Designing a nanobody against a bacterial HicB family protein

An aspartate on a helix of the target, a bacterial HicB family protein, lies where the starting nanobody's CDR2 and CDR3 loops meet. The site also takes in the rest of that helix face, a neighbouring strand and a short loop. Every structure and every effect on binding here is computed, not measured.

Target sequence: MKFNVTLDRDEDGAWIVECPSIPGCVSQGQTKEEALENIKDAIAACLQVRAERGLPLTIETHQVEVVA

Starting nanobody: QVQLVESGGGSVQAGGSLRLSCAASGSTSDILAVGWFRQAPGKEREGVAALNSVTGRTYYANSVKGRFTVSLDNAKNTVYLQMNSLKPEDTALYYCAANIGFNFMYLRPSAYDYWGQGTQVTVSA

Here is the predicted structure of the unmutated complex.
């Protein structure tokens, strides 16, 4: 399965990575590459736990157009 | 509810080894990650090692990579921190922490919901 993730830097310069289609799923790394690797592990854990609890694996995400 | 109790701290000479234990009780099946943290006097609490209890993957601070190993004994609900090649700068109060949510910022204190009271490790030159 493929997941979209967001990357951002915190106030200390670490990379914060989130998976928007899985509520609360977040991880970090000292580099982008480490953060991307770490979020894969977090996603795997979240999917397993959501399945065990009888929850949908993900929530819906949609694109919307905004005039900016 | 989860309770965590650390043990195994003590004094050791530089180059020595210690193994810390973190015994978990209560709703332990809810635990998704366990972390080890340390705090030296006058310093901020820092992440040392962590384990994703669902996938088994481990994470380490750069300062301890290759020297420390975190592991889990599911039968005893106990997490271990094997500390080898200890240095004076490893001297600190060591805490065990557990997370029941989806925050896998493994070495961040804010990712963890439950905390033990700590066990002292002192490394002499």

Residues are numbered sequentially along each chain, not by an antibody scheme. The aspartate is target D41. All edits are in the binder, and each mutant is made from and compared with the baseline, the best design so far.

1. Binder N52 in CDR2 and Y106 in CDR3 both hydrogen-bond to target D41. If you tried N52W/Y106H, what predicted outcome would you anticipate? A decline. The model finds no reliable docking arrangement. A bulky tryptophan may not fit beside the aspartate, but the edits cannot be separated.

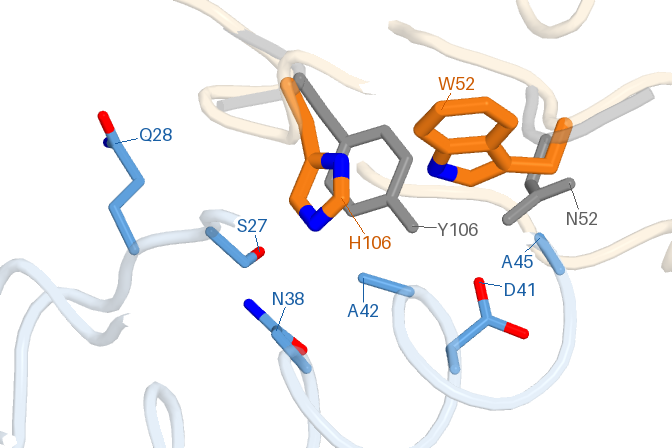
N52W/Y106H laid onto the earlier pose near target N38, D41 and A45, with old side chains gray, new ones orange and target residues blue. Each close-up shows one of several predicted models, with close polar atoms joined by dashes; some don't hold up in repeat predictions, and the text doesn't count them.

2. In CDR3, F102 rests against target G24, C46, V49 and R50, and M105 lies over target I16 and V26 to Q28. Would F102Y/M105R disrupt predicted binding? No, it greatly enhances it, and this mutant becomes the baseline. Y102 adds target I22 and C25 and hydrogen-bonds to R50, keeping its backbone pairing with V26. R105 still covers the strand, while forming a salt bridge with target D10 and a hydrogen bond to Q28. Both edits add polar partners while preserving most packing, so either or both could explain the gain.

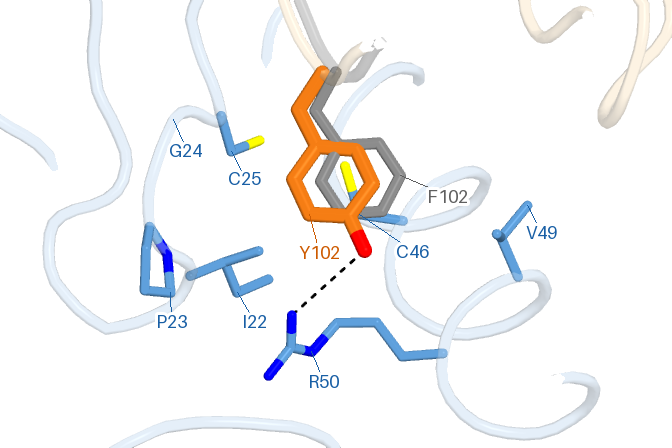
F102Y among target I22, G24, C25, C46 and R50.

3. T55 in CDR2 touches target D41 and A45, and both it and Y106 hydrogen-bond to D41. Briefly: T55L/Y106V and predicted binding? It is badly impaired. L55 only packs, and V106 has no lasting contact. Binder N52 also loses its bond to D41, and binder R57 trades its bonds to target E37 and N38 for a salt bridge with D41. That probably fails to replace the aspartate's network of hydrogen bonds.

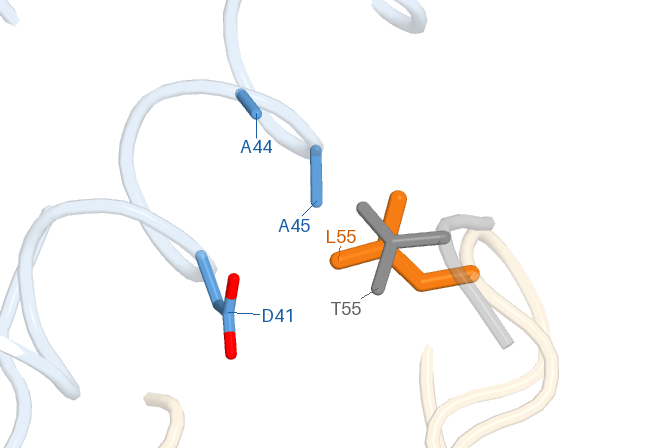
T55L beside target D41, A44 and A45.

4. In the baseline, D30 in CDR1 pairs with target R53, V54 in CDR2 touches target A45 and Q48, T55 bonds to D41, and Y102 sits between the target's loop and helix. True or false: D30Y/V54T/T55A/Y102H strengthens predicted binding. False; it gets far weaker, with no dependable pose. Losing a charge, a hydroxyl and ring bulk together may be too much, and no single edit can be blamed.

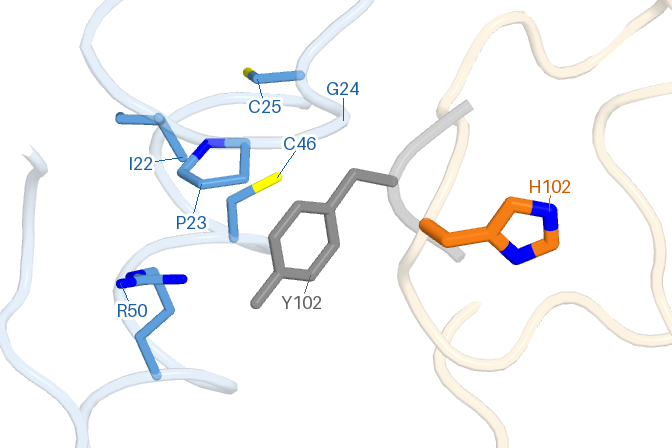
Y102H near target I22, G24, C46 and R50.

5. V34 in CDR1 and S53 and T58 in CDR2 make no steady contact, while R108 in CDR3 forms salt bridges with target D10 and D12 and touches Q28. Is V34M/S53A/T58P/R108L predicted to bind weaker than the baseline, or stronger? Stronger, and all these edits are carried forward. None of the new side chains holds onto the target, but binder N52 gains a bond to the D41 backbone and binder F104 regains contact with target C46. The loops may be better seated, and the R108 salt bridges appear dispensable.

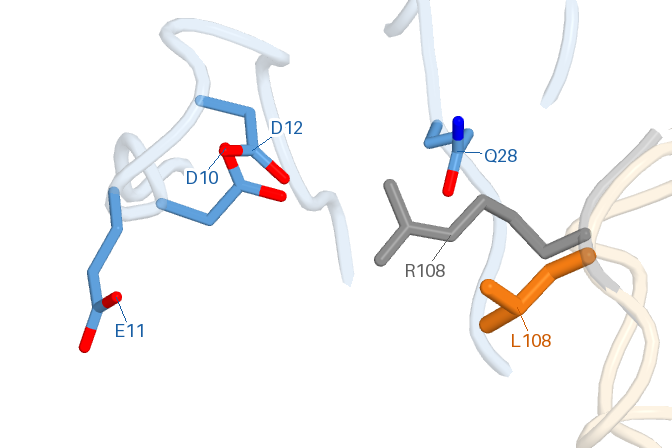
R108L near target D10, D12 and Q28.

6. In CDR1, S29 has no regular partner, D30 pairs with target R53 and L32 touches target V49; Y102 bonds to target R50. What would you expect the model to make of S29M/D30I/L32F/Y102F? A steep decline. I30 and F32 lie against V49, but the salt bridge is gone, and F102 keeps only target G24 and C46. Extra hydrophobic surface seems a poor trade for those polar contacts.

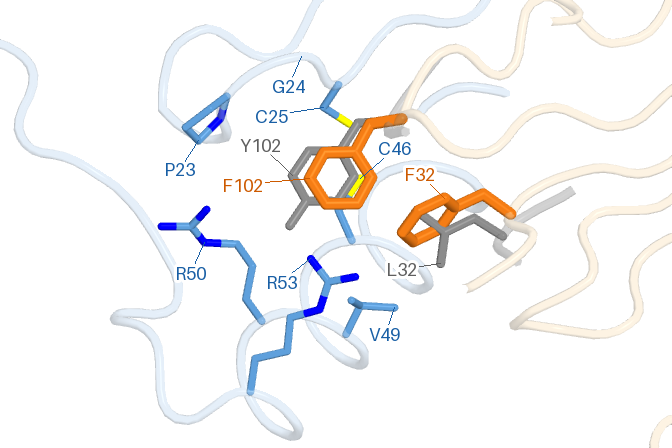
Y102F and L32F near target G24, C46, V49, R50 and R53.

7. Like Y102, F104 in CDR3 pairs its backbone with target V26, and its ring lies on target A42, A45 and C46. Would Y102A/F104Q disrupt modelled binding? Yes, severely, and no trustworthy pose remains. Removing both rings probably strips out the interface's hydrophobic core.

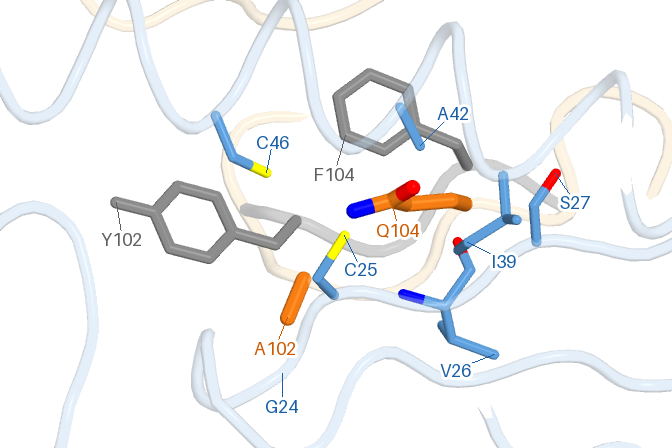
F104Q and Y102A laid onto the earlier pose near target G24, V26, A42 and C46.

8. I100 in CDR3 makes no steady contact, whereas Y102 packs between target I22 and C46 and bonds to R50. Briefly: I100V/Y102F and predicted binding? It drops sharply. V100 stays off the target. F102 keeps most of the packing but cannot bond to R50, and the salt bridge from binder D30 to target R53 disappears. The missing hydroxyl is the natural suspect, though there are two edits.

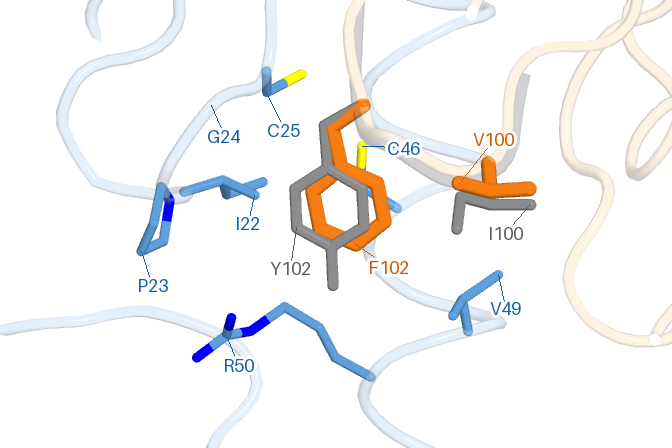
Y102F and I100V, with target I22, G24, C46, V49 and R50.

9. True or false: I100V alone, at that same non-contacting position, strengthens predicted binding. False; it is essentially unchanged. Valine makes no steady contact either. This points to Y102F as the cause of the previous mutant's drop.

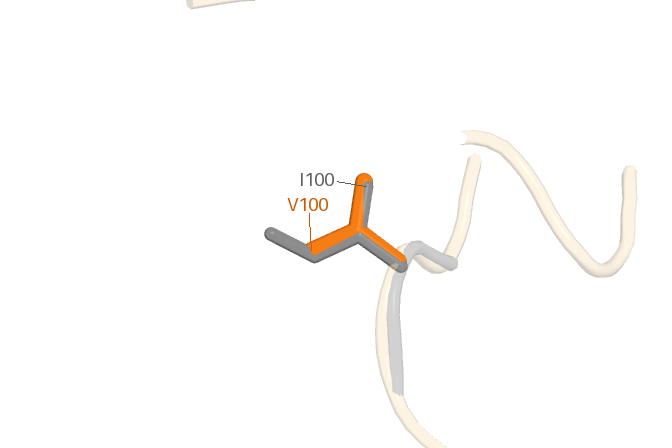
I100V, with no target residue close enough to be drawn.

10. Y106 hydrogen-bonds to target D41. Is Y106F expected to bind weaker than the baseline, or stronger? Probably neither; they are roughly equal, and the baseline stays. F106 only grazes D41. This hydroxyl seems expendable, perhaps because CDR2 already supplies the aspartate with donors.

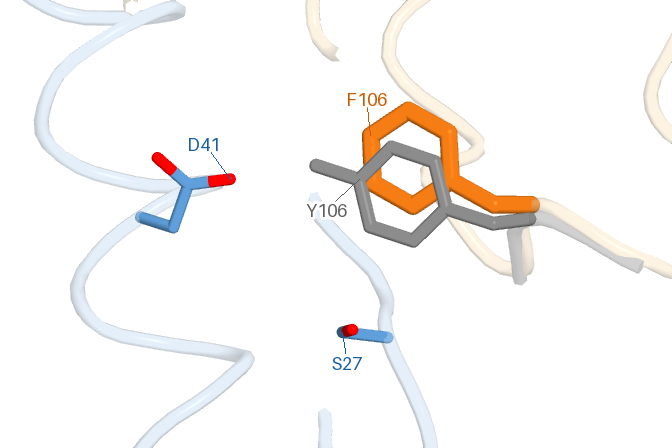
Y106F beside target S27 and D41.

11. Y102 bonds to target R50, and R105 to target D10 and Q28. If you tried Y102F/R105L, what prediction would you anticipate? A large decline. L105 still covers target V26 to Q28 but makes no polar bonds, and F102 loses both the R50 bond and the backbone pairing with V26. Since Y102F appears costly already, the share due to R105L is unknown.

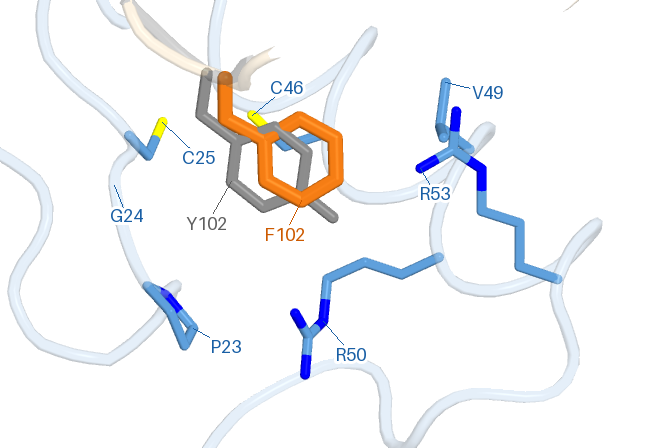
Y102F near target G24, C46, V49 and R50.

12. The Y102 ring spans the gap from target I22, G24 and C25 to C46 and R50. Would Y102A disrupt computed binding? Yes, heavily. A102 keeps the backbone pairing with target V26 and touches G24 and C25, but no longer reaches the helix. Backbone bonds apparently cannot make up for the missing side chain.

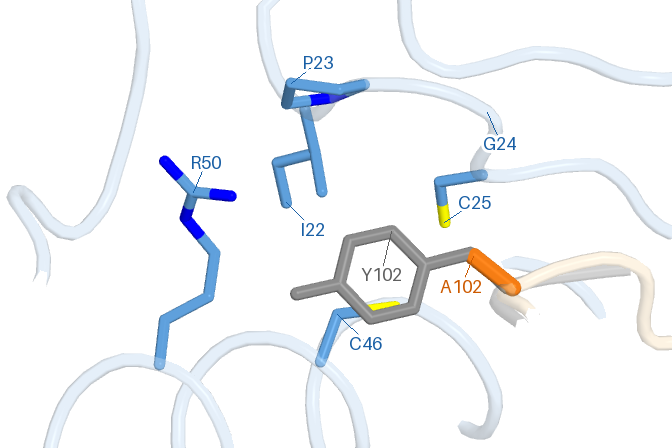
Y102A among target I22, G24, C25, C46 and R50.

13. I100 has no steady target partner, and Y102 bonds to target R50. Briefly: I100L/Y102F and modelled binding? It is much impaired. L100 gains no contact, F102 packs without the R50 bond, and binder D30 again lets go of target R53. The repeat suggests that the tyrosine hydroxyl also helps hold CDR1 near the helix.

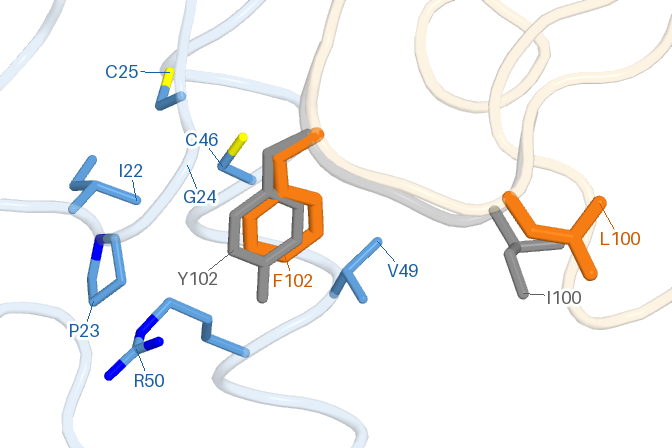
Y102F and I100L, with target I22, G24, C46, V49 and R50.

14. L107 in CDR3 has no lasting contact with the target. True or false: L107F strengthens predicted binding. True, it improves, and this mutant becomes the baseline. F107 also stays off the target, while binder R57 loses its bond to the target E37 backbone and Y106 its bond to D41. The contacts do not explain the gain; the larger ring may support the loop from within.

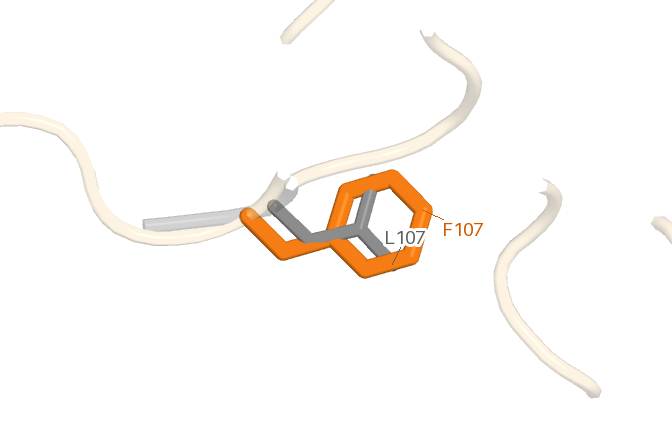
L107F, with no target residue close enough to be drawn.

15. N52 bonds to target D41, Y102 bonds to R50, N103 in CDR3 touches target V26, and F104 lies on the helix. Is N52L/Y102W/N103Q/F104N predicted to bind weaker than the baseline, or stronger? Far weaker, with no credible pose. A nonpolar group at the aspartate and a polar one on the hydrophobic patch are both plausible mismatches, but neither is isolated.

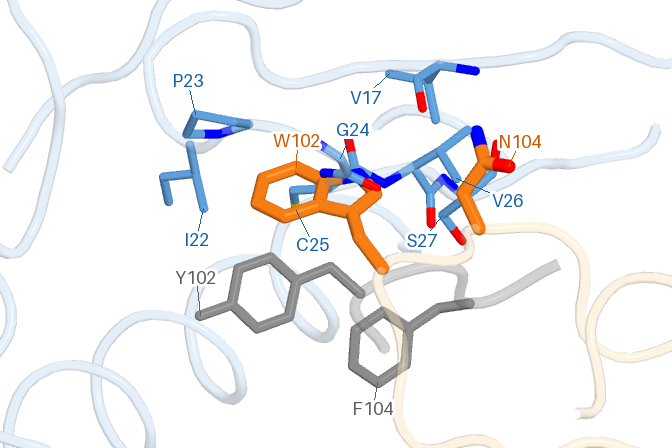
Y102W and F104N laid onto the earlier pose near target I22 to S27.

16. N52 and R57 in CDR2 bond to target D41 and N38 respectively, Y102 to R50, and R105 to D10 and Q28. What predicted outcome would you anticipate for N52K/R57K/Y102W/R105L? A major decline. The model cannot place the binder with confidence. Lysines could in principle pair with D41, but charge probably cannot stand in for so many well-placed hydrogen bonds.

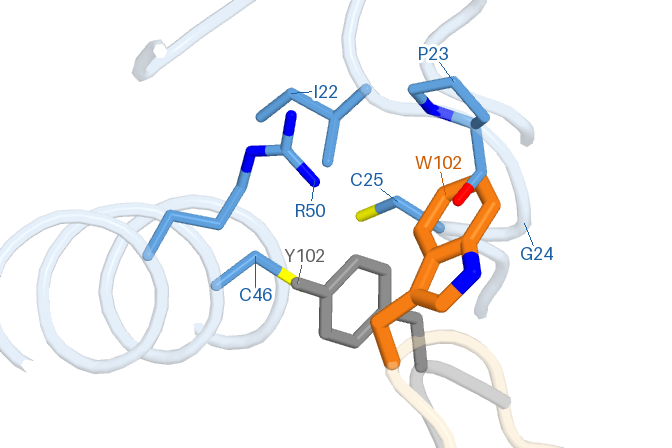
Y102W laid onto the earlier pose near target I22, G24, C46 and R50.

17. F104 covers target A42, A45 and C46, while its backbone bonds to V26 and S27. Would F104I disrupt predicted binding? Yes, drastically, leaving no reliable pose. Isoleucine is hydrophobic too, so the patch likely needs the size or flat shape of the ring.

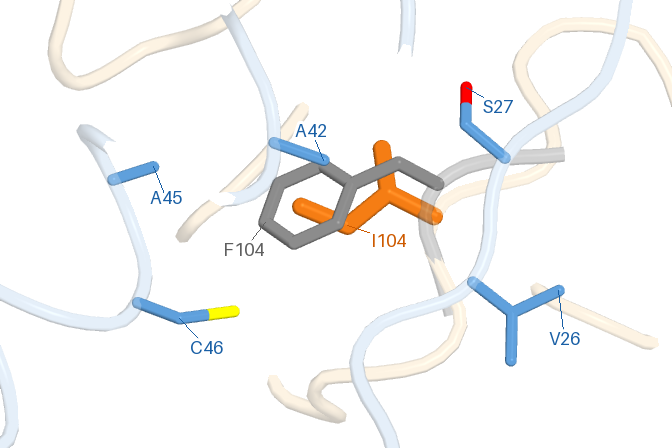
F104I near target V26, S27, A42, A45 and C46.

18. Y59 in CDR2 leans on target N38 and bonds to D41, and N103 touches target V26. Briefly: Y59L/N103L and computed binding? It is greatly impaired. L59 hardly reaches N38 and loses the D41 bond, while L103 still touches V26. Binder T55 also slips off target A45, and F104 off C46. The loss of Y59 is the likelier cause, though it is not tested alone.

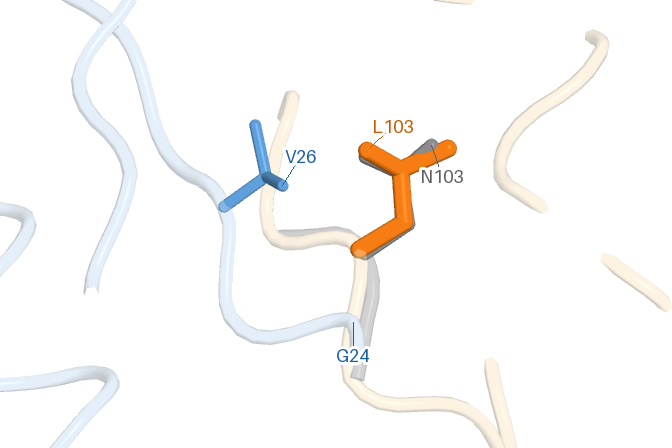
N103L beside target G24 and V26.

19. F104 links the target's strand, through its backbone, to the helix, through its ring. True or false: F104G strengthens predicted binding. False; it gets much weaker, and no convincing pose emerges. Glycine could still offer the backbone bonds, but it presumably leaves the helix patch uncovered and loosens the loop.

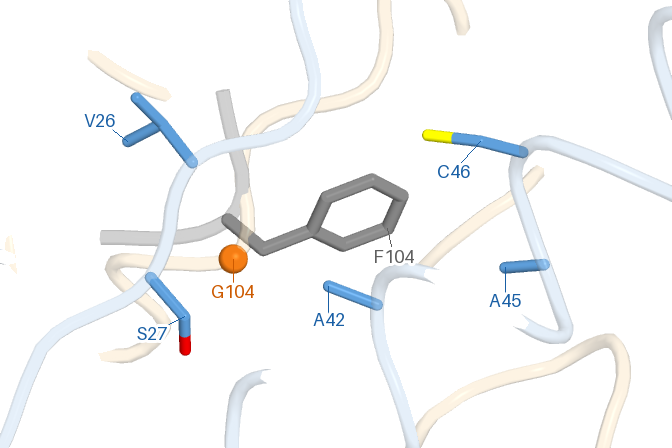
F104G near target V26, S27, A42, A45 and C46.

The best design overall is mutant 14, which carries V34M/S53A/T58P/F102Y/M105R/L107F/R108L. It has a confidently modelled interface and is predicted to bind far better than the start.

Final nanobody: QVQLVESGGGSVQAGGSLRLSCAASGSTSDILAMGWFRQAPGKEREGVAALNAVTGRPYYANSVKGRFTVSLDNAKNTVYLQMNSLKPEDTALYYCAANIGYNFRYFLPSAYDYWGQGTQVTVSA

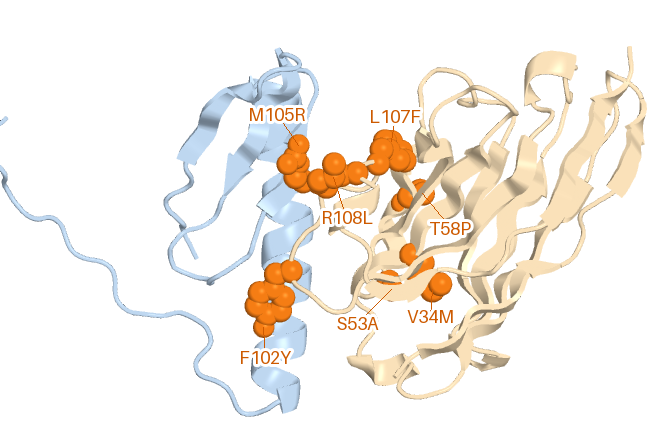
The whole final complex, with the target pale blue, the binder pale orange and side chains that differ from the start as orange spheres.

The predictions favor a CDR3 that pairs its backbone with target V26 and presents two aromatic rings. Binder position 102 wants tyrosine, packed between the target's loop and helix and bonded to R50. Position 104 wants phenylalanine over target A42, A45 and C46. Around target D41, the favored designs keep the hydrogen-bond donors N52, T55 and Y59, with R57 reaching target N38. They also pair binder R105 with target D10 and binder D30 with target R53, although these residues, like the CDR2 donors, are only changed in combination.

The Y106 hydroxyl and the R108 charge look optional, and phenylalanine is favored at 107 despite making no steady contact. The predictions argue against shrinking either key ring, removing the Y102 hydroxyl, or replacing the CDR2 donors with hydrophobic side chains.